User: The target is a putative quinol monooxygenase from Gammaproteobacteria: MSEINVIATLHVVEYAKSEVKAQMKKLVTLSRAEAGCLRYDFYQIDTVGLPGIKNTGGDFTVIESWKNSNALKSHSESDHFTAFISHFSDAEMEITLQIIEKV

The starting design is a 68-residue minibinder: QDEDAAAIIAFIRARIELLRAIRRFLRAGDASPAAIREIERVVRAFRRAYRRLLRALRRRRRRRRRRR

A model of the two together, with the target as the first chain:
Amino acid sequence: MSEINVIATLHVVEYAKSEVKAQMKKLVTLSRAEAGCLRYDFYQIDTVGLPGIKNTGGDFTVIESWKNSNALKSHSESDHFTAFISHFSDAEMEITLQIIEKV
Amino acid sequence: QDEDAAAIIAFIRARIELLRAIRRFLRAGDASPAAIREIERVVRAFRRAYRRLLRALRRRRRRRRRRR
């Protein structure tokens, strides 16, 4: 069984951050209810206030784990995923995606 | 596998781009031939990414199955 792990990083303009948080709470709840969802955790990226630690970019991160590639595909086609993406313009919210594997 | 991961990411990115193109089209209220051609271009890119994903999934199943 080929688990799929994803890091999604969101770059969000300041005025949209509050709404992104609100809509993401809905997305997290509904995504965790999907049969193939193993993990769906939403984080705000901490602003570096400690010496020697630099913020490498982005405002929010989602760490996701899916049972297999079909589960991830189903998630990307879901109403809740579609609603979240469609709620914001690309000028308001930029998304980057990485697939990662445990070593 | 790395190829499977790349195909999945390409599909998701293409779907995000499709949704955003639809959003821009609807908000602009512009049904000009140029605006319609742009939607058609994005739809074609999505279909290419979907076919790429299907090929990757088929290849992975053949490697694992081996007629047990």

Where do they meet?

Model: The binder's first helix lies along a helical stretch of the target, from Ser69 to His87, and against strands carrying Val6, Leu97 and Ile99. Its far end reaches the target loop around Asp90, while the binder's second helix touches target Lys73. All structures and binding effects here come from computational prediction, not laboratory measurement.

User: Does R23E improve binding?

Model: No, predicted binding is neither better nor worse, so the starting design remains the incumbent. Binder Arg23 hydrogen-bonds to the backbone of target Ser86 and His87 and rests against Ser86, Phe88 and Ser89. Glutamate cannot donate those bonds, but this candidate's placement is uncertain, leaving the tolerance unexplained.

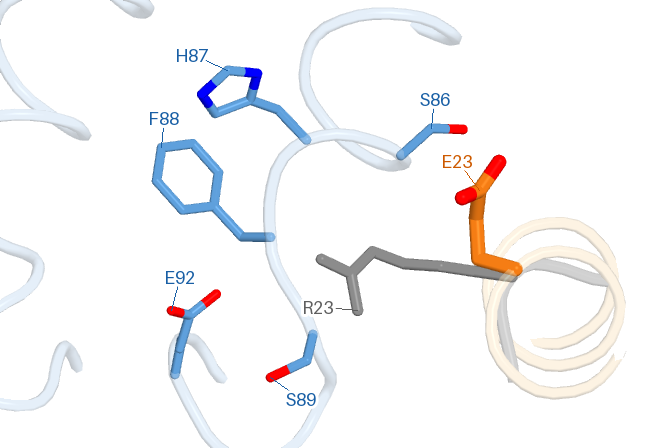
Binder substitution R23E beside target Ser86, His87, Phe88 and Ser89, with the old side chain gray, the new one orange and target residues blue. Here and below, any dashes link polar atoms that lie close in one sampled model; some don't hold up in repeat predictions, and the text doesn't count them.

User: How does R15K stack up against the incumbent?

Model: Roughly level in the prediction, and it is not kept. Binder Arg15 lies against target Ser76 and Glu77, hydrogen-bonding to Thr82 and the Ser76 backbone. Lysine retains the charge and much of the reach, which may suffice, though its contacts cannot be modelled reliably.

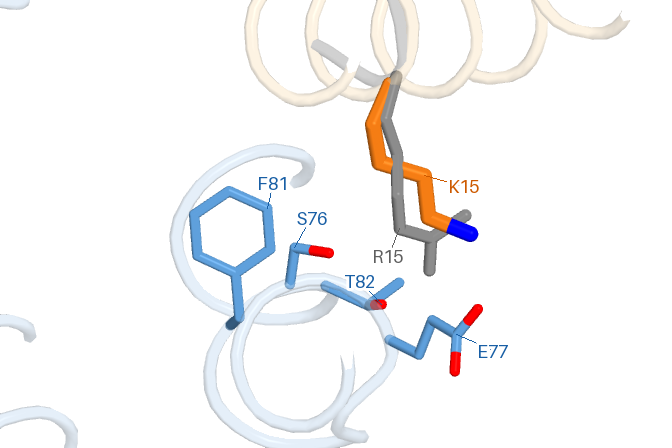
R15K near target Ser76, Glu77 and Thr82.

User: Predict the effect of L19G with R24Y on complex formation.

Model: Complex formation is predicted to be disfavoured. Binder Leu19 sits against target Thr82 and Ile85, and binder Arg24 forms a salt bridge with target Asp90. Glycine removes a nonpolar side chain and tends to loosen helices, while tyrosine removes the charge. The candidate has no dependable placement, and this pair alone cannot apportion the loss.

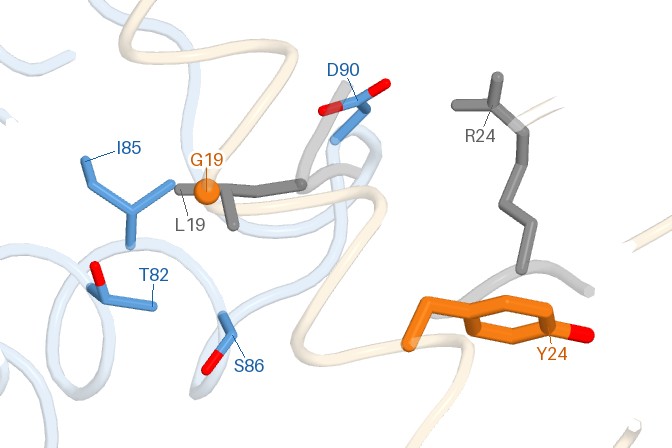
L19G and R24Y with target Thr82, Ile85 and Asp90.

User: Tell me whether I9A improves affinity.

Model: No, predicted affinity drops. Binder Ile9 meets the target's strand at Leu97 and Ile99. Alanine suits a helix but is probably too short to cover these hydrophobic side chains. That is an inference, since the new arrangement is unresolved.

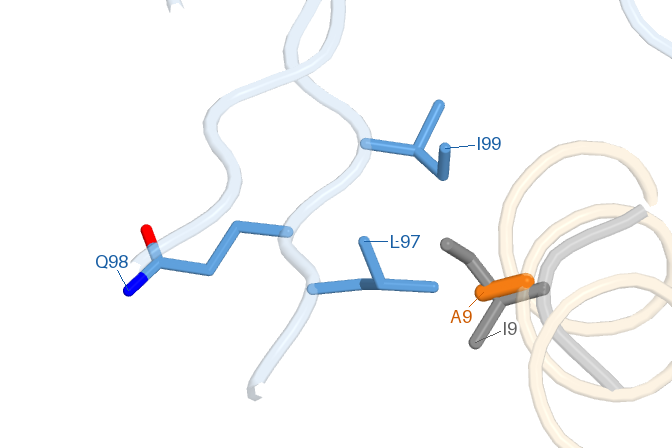
I9A beside target Leu97 and Ile99.

User: Would L53M with R60K help or hurt the interaction?

Model: Neither, according to the prediction. Both lie on the binder's second helix. Met53 leans on target Lys73 as leucine does. Arg60 only grazes target Ser2 and Ser69, and lysine grazes just Ser2. Meanwhile, binder Phe11 trades its contact with target Lys73 for Glu77. These conservative substitutions seem to change little, and neither is kept.

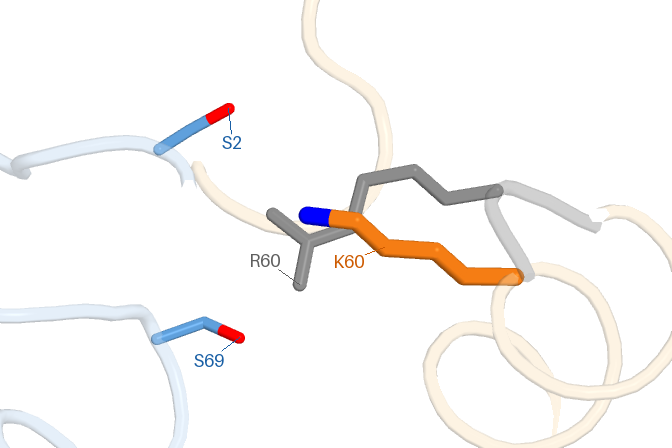
R60K near target Ser2 and Ser69.

User: Is I12W an improvement?

Model: No, it is a predicted regression. Binder Ile12 nestles between target Leu72 on the helix and Leu97 on the strand. Tryptophan is also hydrophobic but much bulkier, so crowding is plausible, although the model cannot place this candidate with confidence.

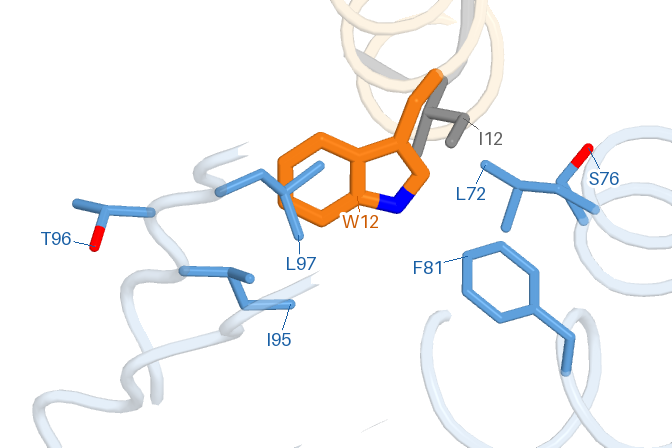
I12W laid onto the earlier design's pose, among target Leu72, Ser76, Phe81 and Leu97.

User: How does L57M compare with the incumbent?

Model: Predicted binding is about level, so the incumbent stays. Leu57, on the binder's second helix, brushes target Ser69 and Asn70, and methionine brushes only Ser69. Exchanging similar nonpolar residues at the rim probably leaves little to gain or lose.

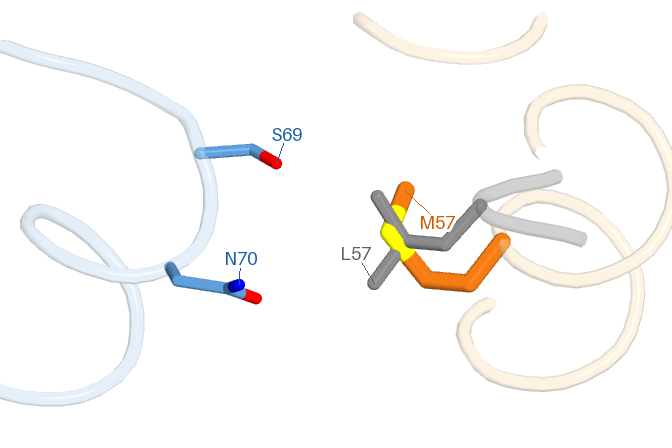
L57M near target Ser69 and Asn70.

User: What do R13E and I16L together do to complex formation?

Model: They are predicted to disfavour it. Binder Arg13 skims target Ile95, Thr96 and Leu97, while binder Ile16 fits against target Phe81 and Ile85. One substitution reverses a charge, and the other moves the branch point of a hydrophobic side chain. Either could be responsible, and no trustworthy geometry emerges to distinguish them.

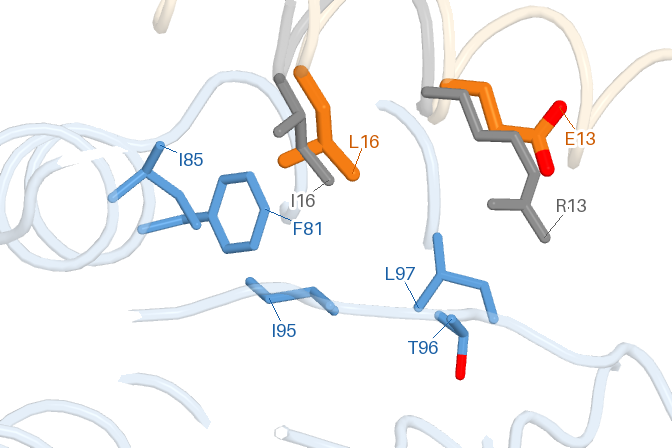
I16L and R13E with target Phe81, Ile85, Ile95, Thr96 and Leu97.

User: Does affinity improve with R20N?

Model: No, it is expected to drop. Binder Arg20 lies against target Asp90 and hydrogen-bonds to the backbone of target Met93. Asparagine is neutral and much shorter, so it may neither reach that backbone nor complement the acid. Where it actually sits is uncertain.

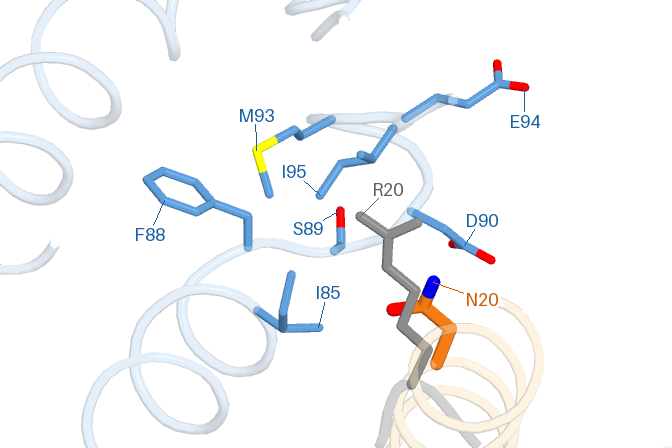
R20N near target Asp90 and Met93.

User: Would Q1D with R20K help or hurt?

Model: Hurt, in the prediction. Binder Gln1 makes glancing contact with target Glu101, which an aspartate could repel. Lys20 keeps the positive charge but lacks the broad guanidinium group with which arginine bonds to the target Met93 backbone. A need for arginine would fit both replacements at 20, but Q1D may contribute, and the modelled arrangement is unreliable.

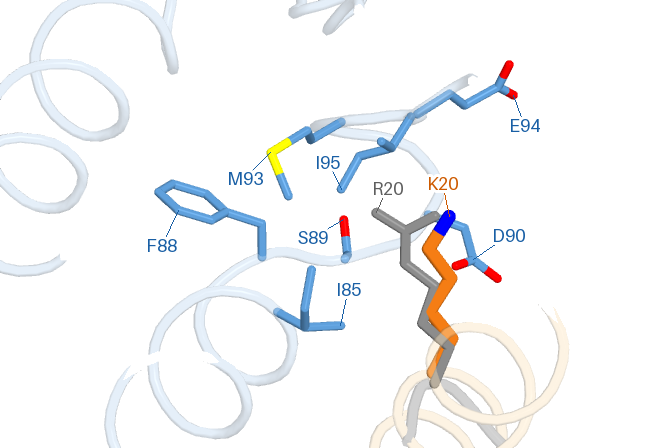
R20K near target Asp90 and Met93.

User: Does I8E represent an improvement?

Model: No, predicted binding regresses. Binder Ile8 covers target Ser69 and Leu72. Burying a carboxylate against leucine would strip away its water with little compensation. That is a likely cause, though the candidate's own contacts remain undetermined.

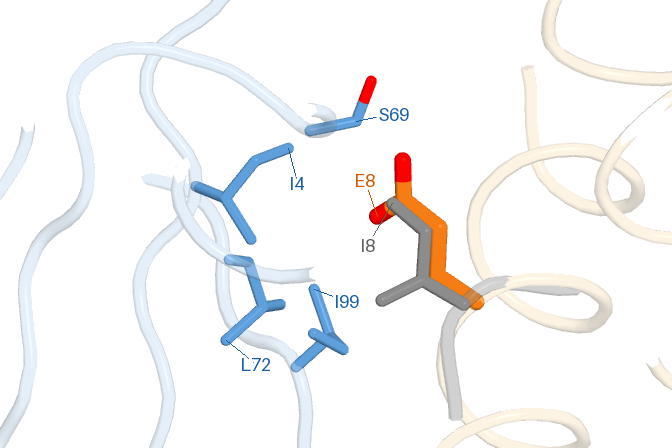
I8E laid onto the earlier design's pose, near target Ile4, Ser69, Leu72 and Ile99.

User: Where does R24Q stand against the incumbent?

Model: Roughly level in predicted binding, and it is not adopted. Neutral glutamine cannot reproduce binder Arg24's salt bridge with target Asp90. The result suggests that this pairing adds little, with the caveat that the candidate's position on the target is uncertain.

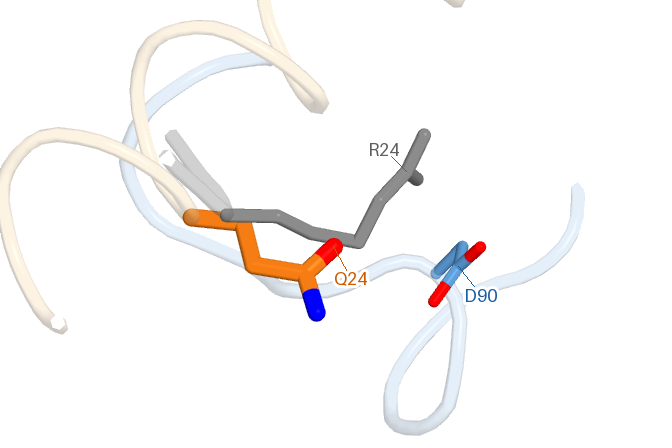
R24Q beside target Asp90.

User: Predict the outcome of D4E for complex formation.

Model: Complex formation is predicted to be strongly favoured, and this candidate becomes the incumbent. Binder Asp4, near the start of the first helix, has no lasting contact with the target. Glutamate, one methylene longer, rests against target Ser69 and hydrogen-bonds to it.

Further along, binder Ile8 gains contact with target Lys73, binder Phe11 with Glu77, and binder Ile12 with Ser76. The extra reach, perhaps aided by glutamate's greater preference for helices, appears to seat this whole stretch better.

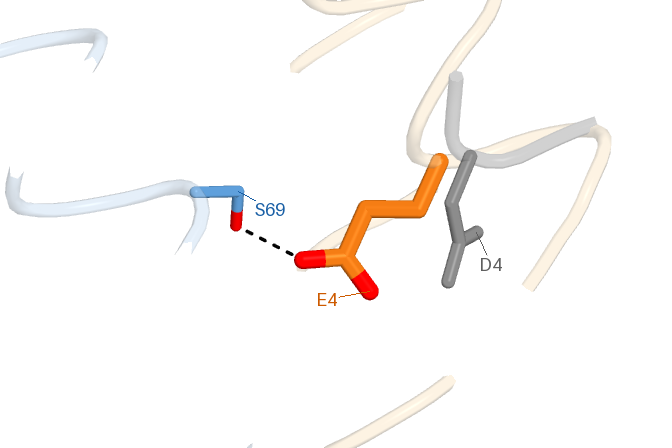
D4E beside target Ser69.

User: Tell me whether adding I8V and F11Y improves affinity.

Model: Yes, predicted affinity improves, and both join D4E in the new incumbent. Binder Val8 keeps isoleucine's contacts with target Leu72 and Lys73, remaining nonpolar but smaller. Binder Tyr11 keeps an aromatic ring against target Lys73 and Glu77 and adds a hydrogen bond to Glu77. That bond is an attractive explanation, but neither substitution is tested alone.

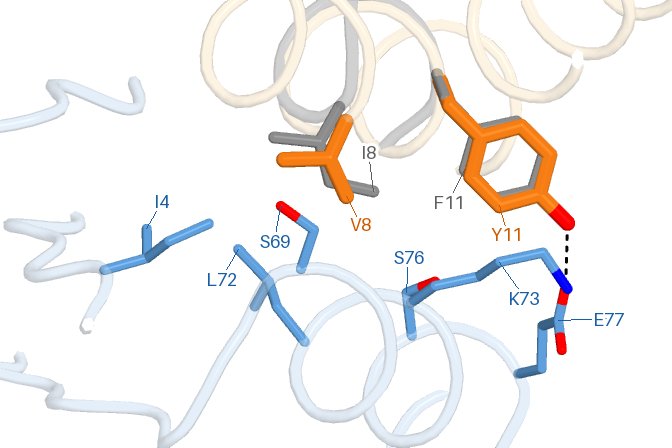
I8V and F11Y with target Leu72, Lys73 and Glu77.

User: Would R24Y by itself help or hurt this incumbent?

Model: Neither, the model indicates, so Arg24 stays. Tyrosine gives up the salt bridge with target Asp90 and finds no stable partner, while binder Arg23 gains contact with target Ser86. As with glutamine, the bridge looks dispensable. This points to L19G as the likelier cause of the earlier paired loss, although the background sequence now differs.

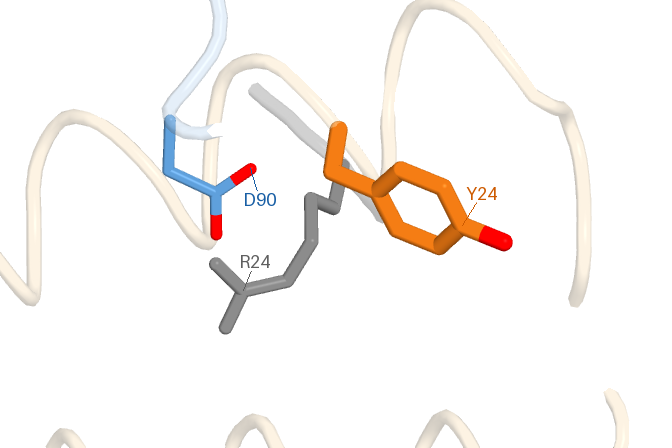
R24Y beside target Asp90.

User: Does I12S improve binding?

Model: No, it is a large predicted regression. Binder Ile12 now fits against target Leu72, Ser76 and Leu97, all of which serine scarcely reaches. Binder Ala5 also loses contact with target Ile99. Binder Asp2 is no longer close to the like-charged target Glu101, but any relief is evidently insufficient. A small polar side chain probably leaves this hydrophobic spot underfilled.

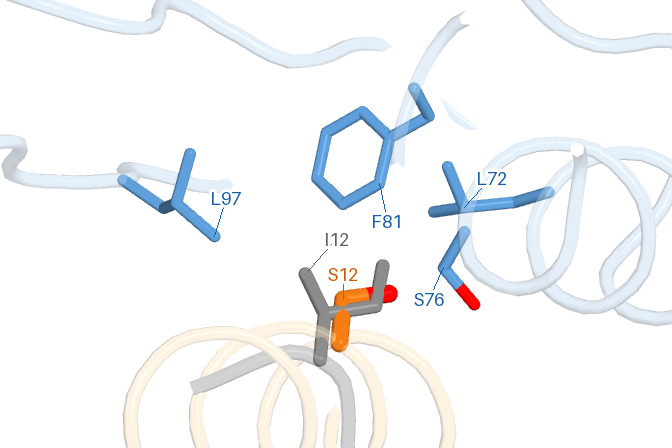
I12S among target Leu72, Ser76, Phe81 and Leu97.

User: How does R13I with R15F stack up against the incumbent?

Model: Behind it in predicted binding. In the incumbent, binder Arg13 hydrogen-bonds to the backbone of target Leu97, which isoleucine merely brushes. Binder Phe15 lies against target Ser76, Glu77 and Thr82 but loses arginine's hydrogen bonds to Ser76 and Thr82. Nonpolar contact seems a poor substitute for those bonds, though the two effects cannot be separated.

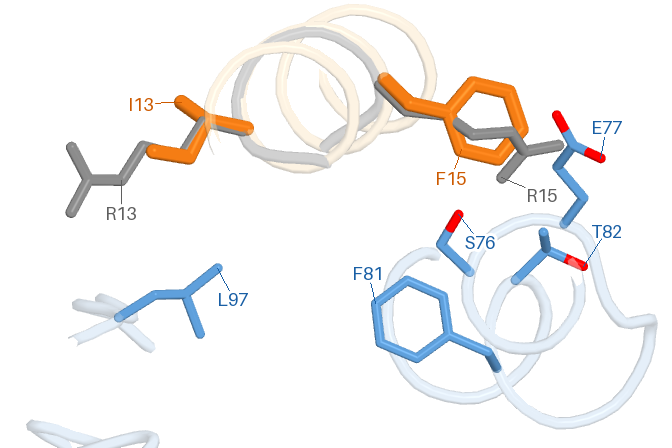
R15F and R13I with target Ser76, Glu77, Thr82 and Leu97.

User: What does I12V do to complex formation?

Model: It is predicted to favour it, and this candidate becomes the incumbent. Binder Val12 preserves the contacts with target Leu72, Ser76 and Leu97. Elsewhere, binder Arg23 gains contact with target Ser86, and binder Asp2 is no longer near target Glu101.

Taken with tryptophan and serine, this suggests a snug space that needs a compact hydrophobic side chain. Having one carbon fewer may let the helix settle better, though the local contacts alone do not show why valine beats isoleucine.

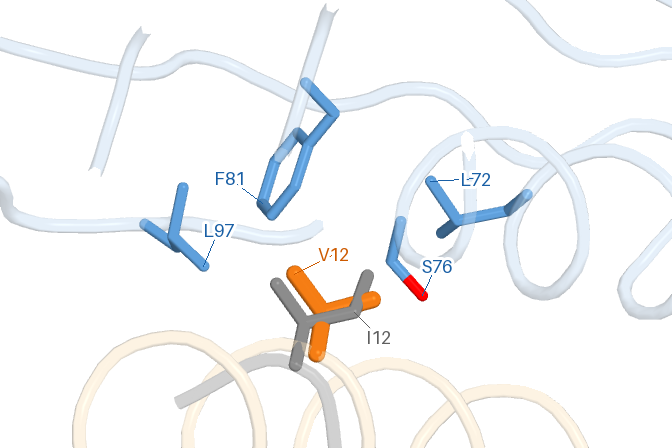
I12V among target Leu72, Ser76, Phe81 and Leu97.

User: Does I9V improve affinity?

Model: No, predicted affinity is steady, and Ile9 is retained. Binder Val9 still meets target Leu97 and Ile99 but loses isoleucine's contact with target Val6, while binder Val12 gains one with target Phe81. Valine apparently covers enough of the strand, whereas alanine in the starting design seems too small.

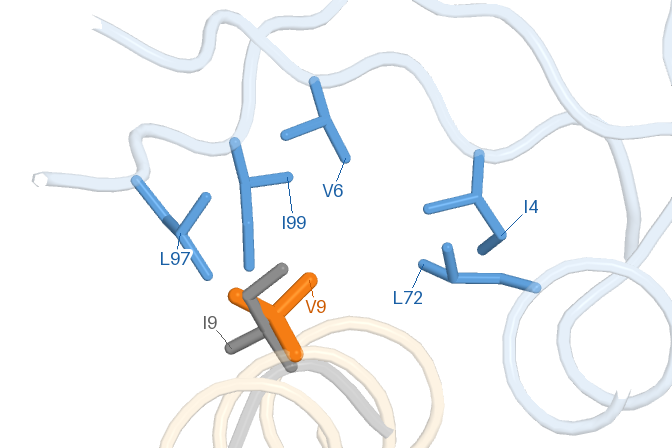
I9V near target Val6, Leu97 and Ile99.

User: Which design comes out best overall?

Model: The one carrying D4E, I8V, F11Y and I12V. It is predicted to bind far better than the start, with a confidently modelled interface.

Its sequence is: QDEEAAAVIAYVRARIELLRAIRRFLRAGDASPAAIREIERVVRAFRRAYRRLLRALRRRRRRRRRRR

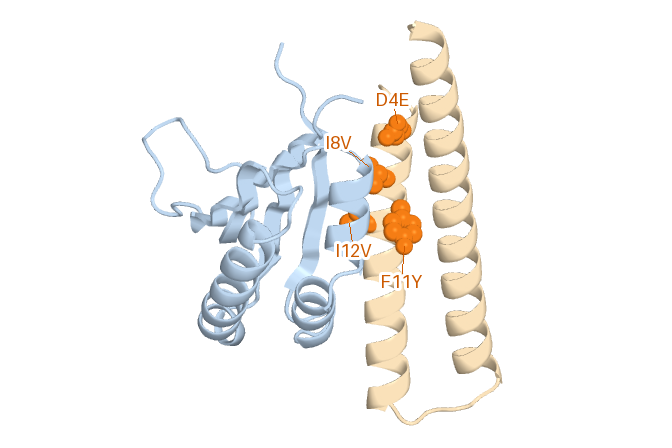
The whole final complex, with the target pale blue, the binder pale orange and the side chains that differ from the start as orange spheres.

User: What does this target want from a binder?

Model: The predictions favour a helix with a closely fitted hydrophobic face. Binder position 12 does best with valine against target Leu72 and Leu97. Position 9 takes isoleucine or valine against target Leu97 and Ile99, and position 8 suits a branched nonpolar residue beside target Leu72. Binder Ile16 and Leu19 extend that face over target Phe81 and Ile85, though the evidence for each comes from paired substitutions.

Around this core, the predictions favour polar side chains long enough to reach a partner. The clearest are binder Glu4, bonding to target Ser69, and binder Arg20, bonding to the target Met93 backbone. Binder Tyr11 bonds to target Glu77, but shares its credit with Val8. Position 15 accommodates arginine or, less certainly, lysine near target Ser76 and Thr82. Binder positions 23, 24, 53, 57 and 60 tolerate the replacements tried, so a modelled hydrogen bond or salt bridge is not necessarily essential.

The predictions argue against a bulky or small polar residue at binder position 12, an acid at 8, alanine at 9, asparagine at 20, probably glycine at 19, and making 13 and 15 nonpolar together.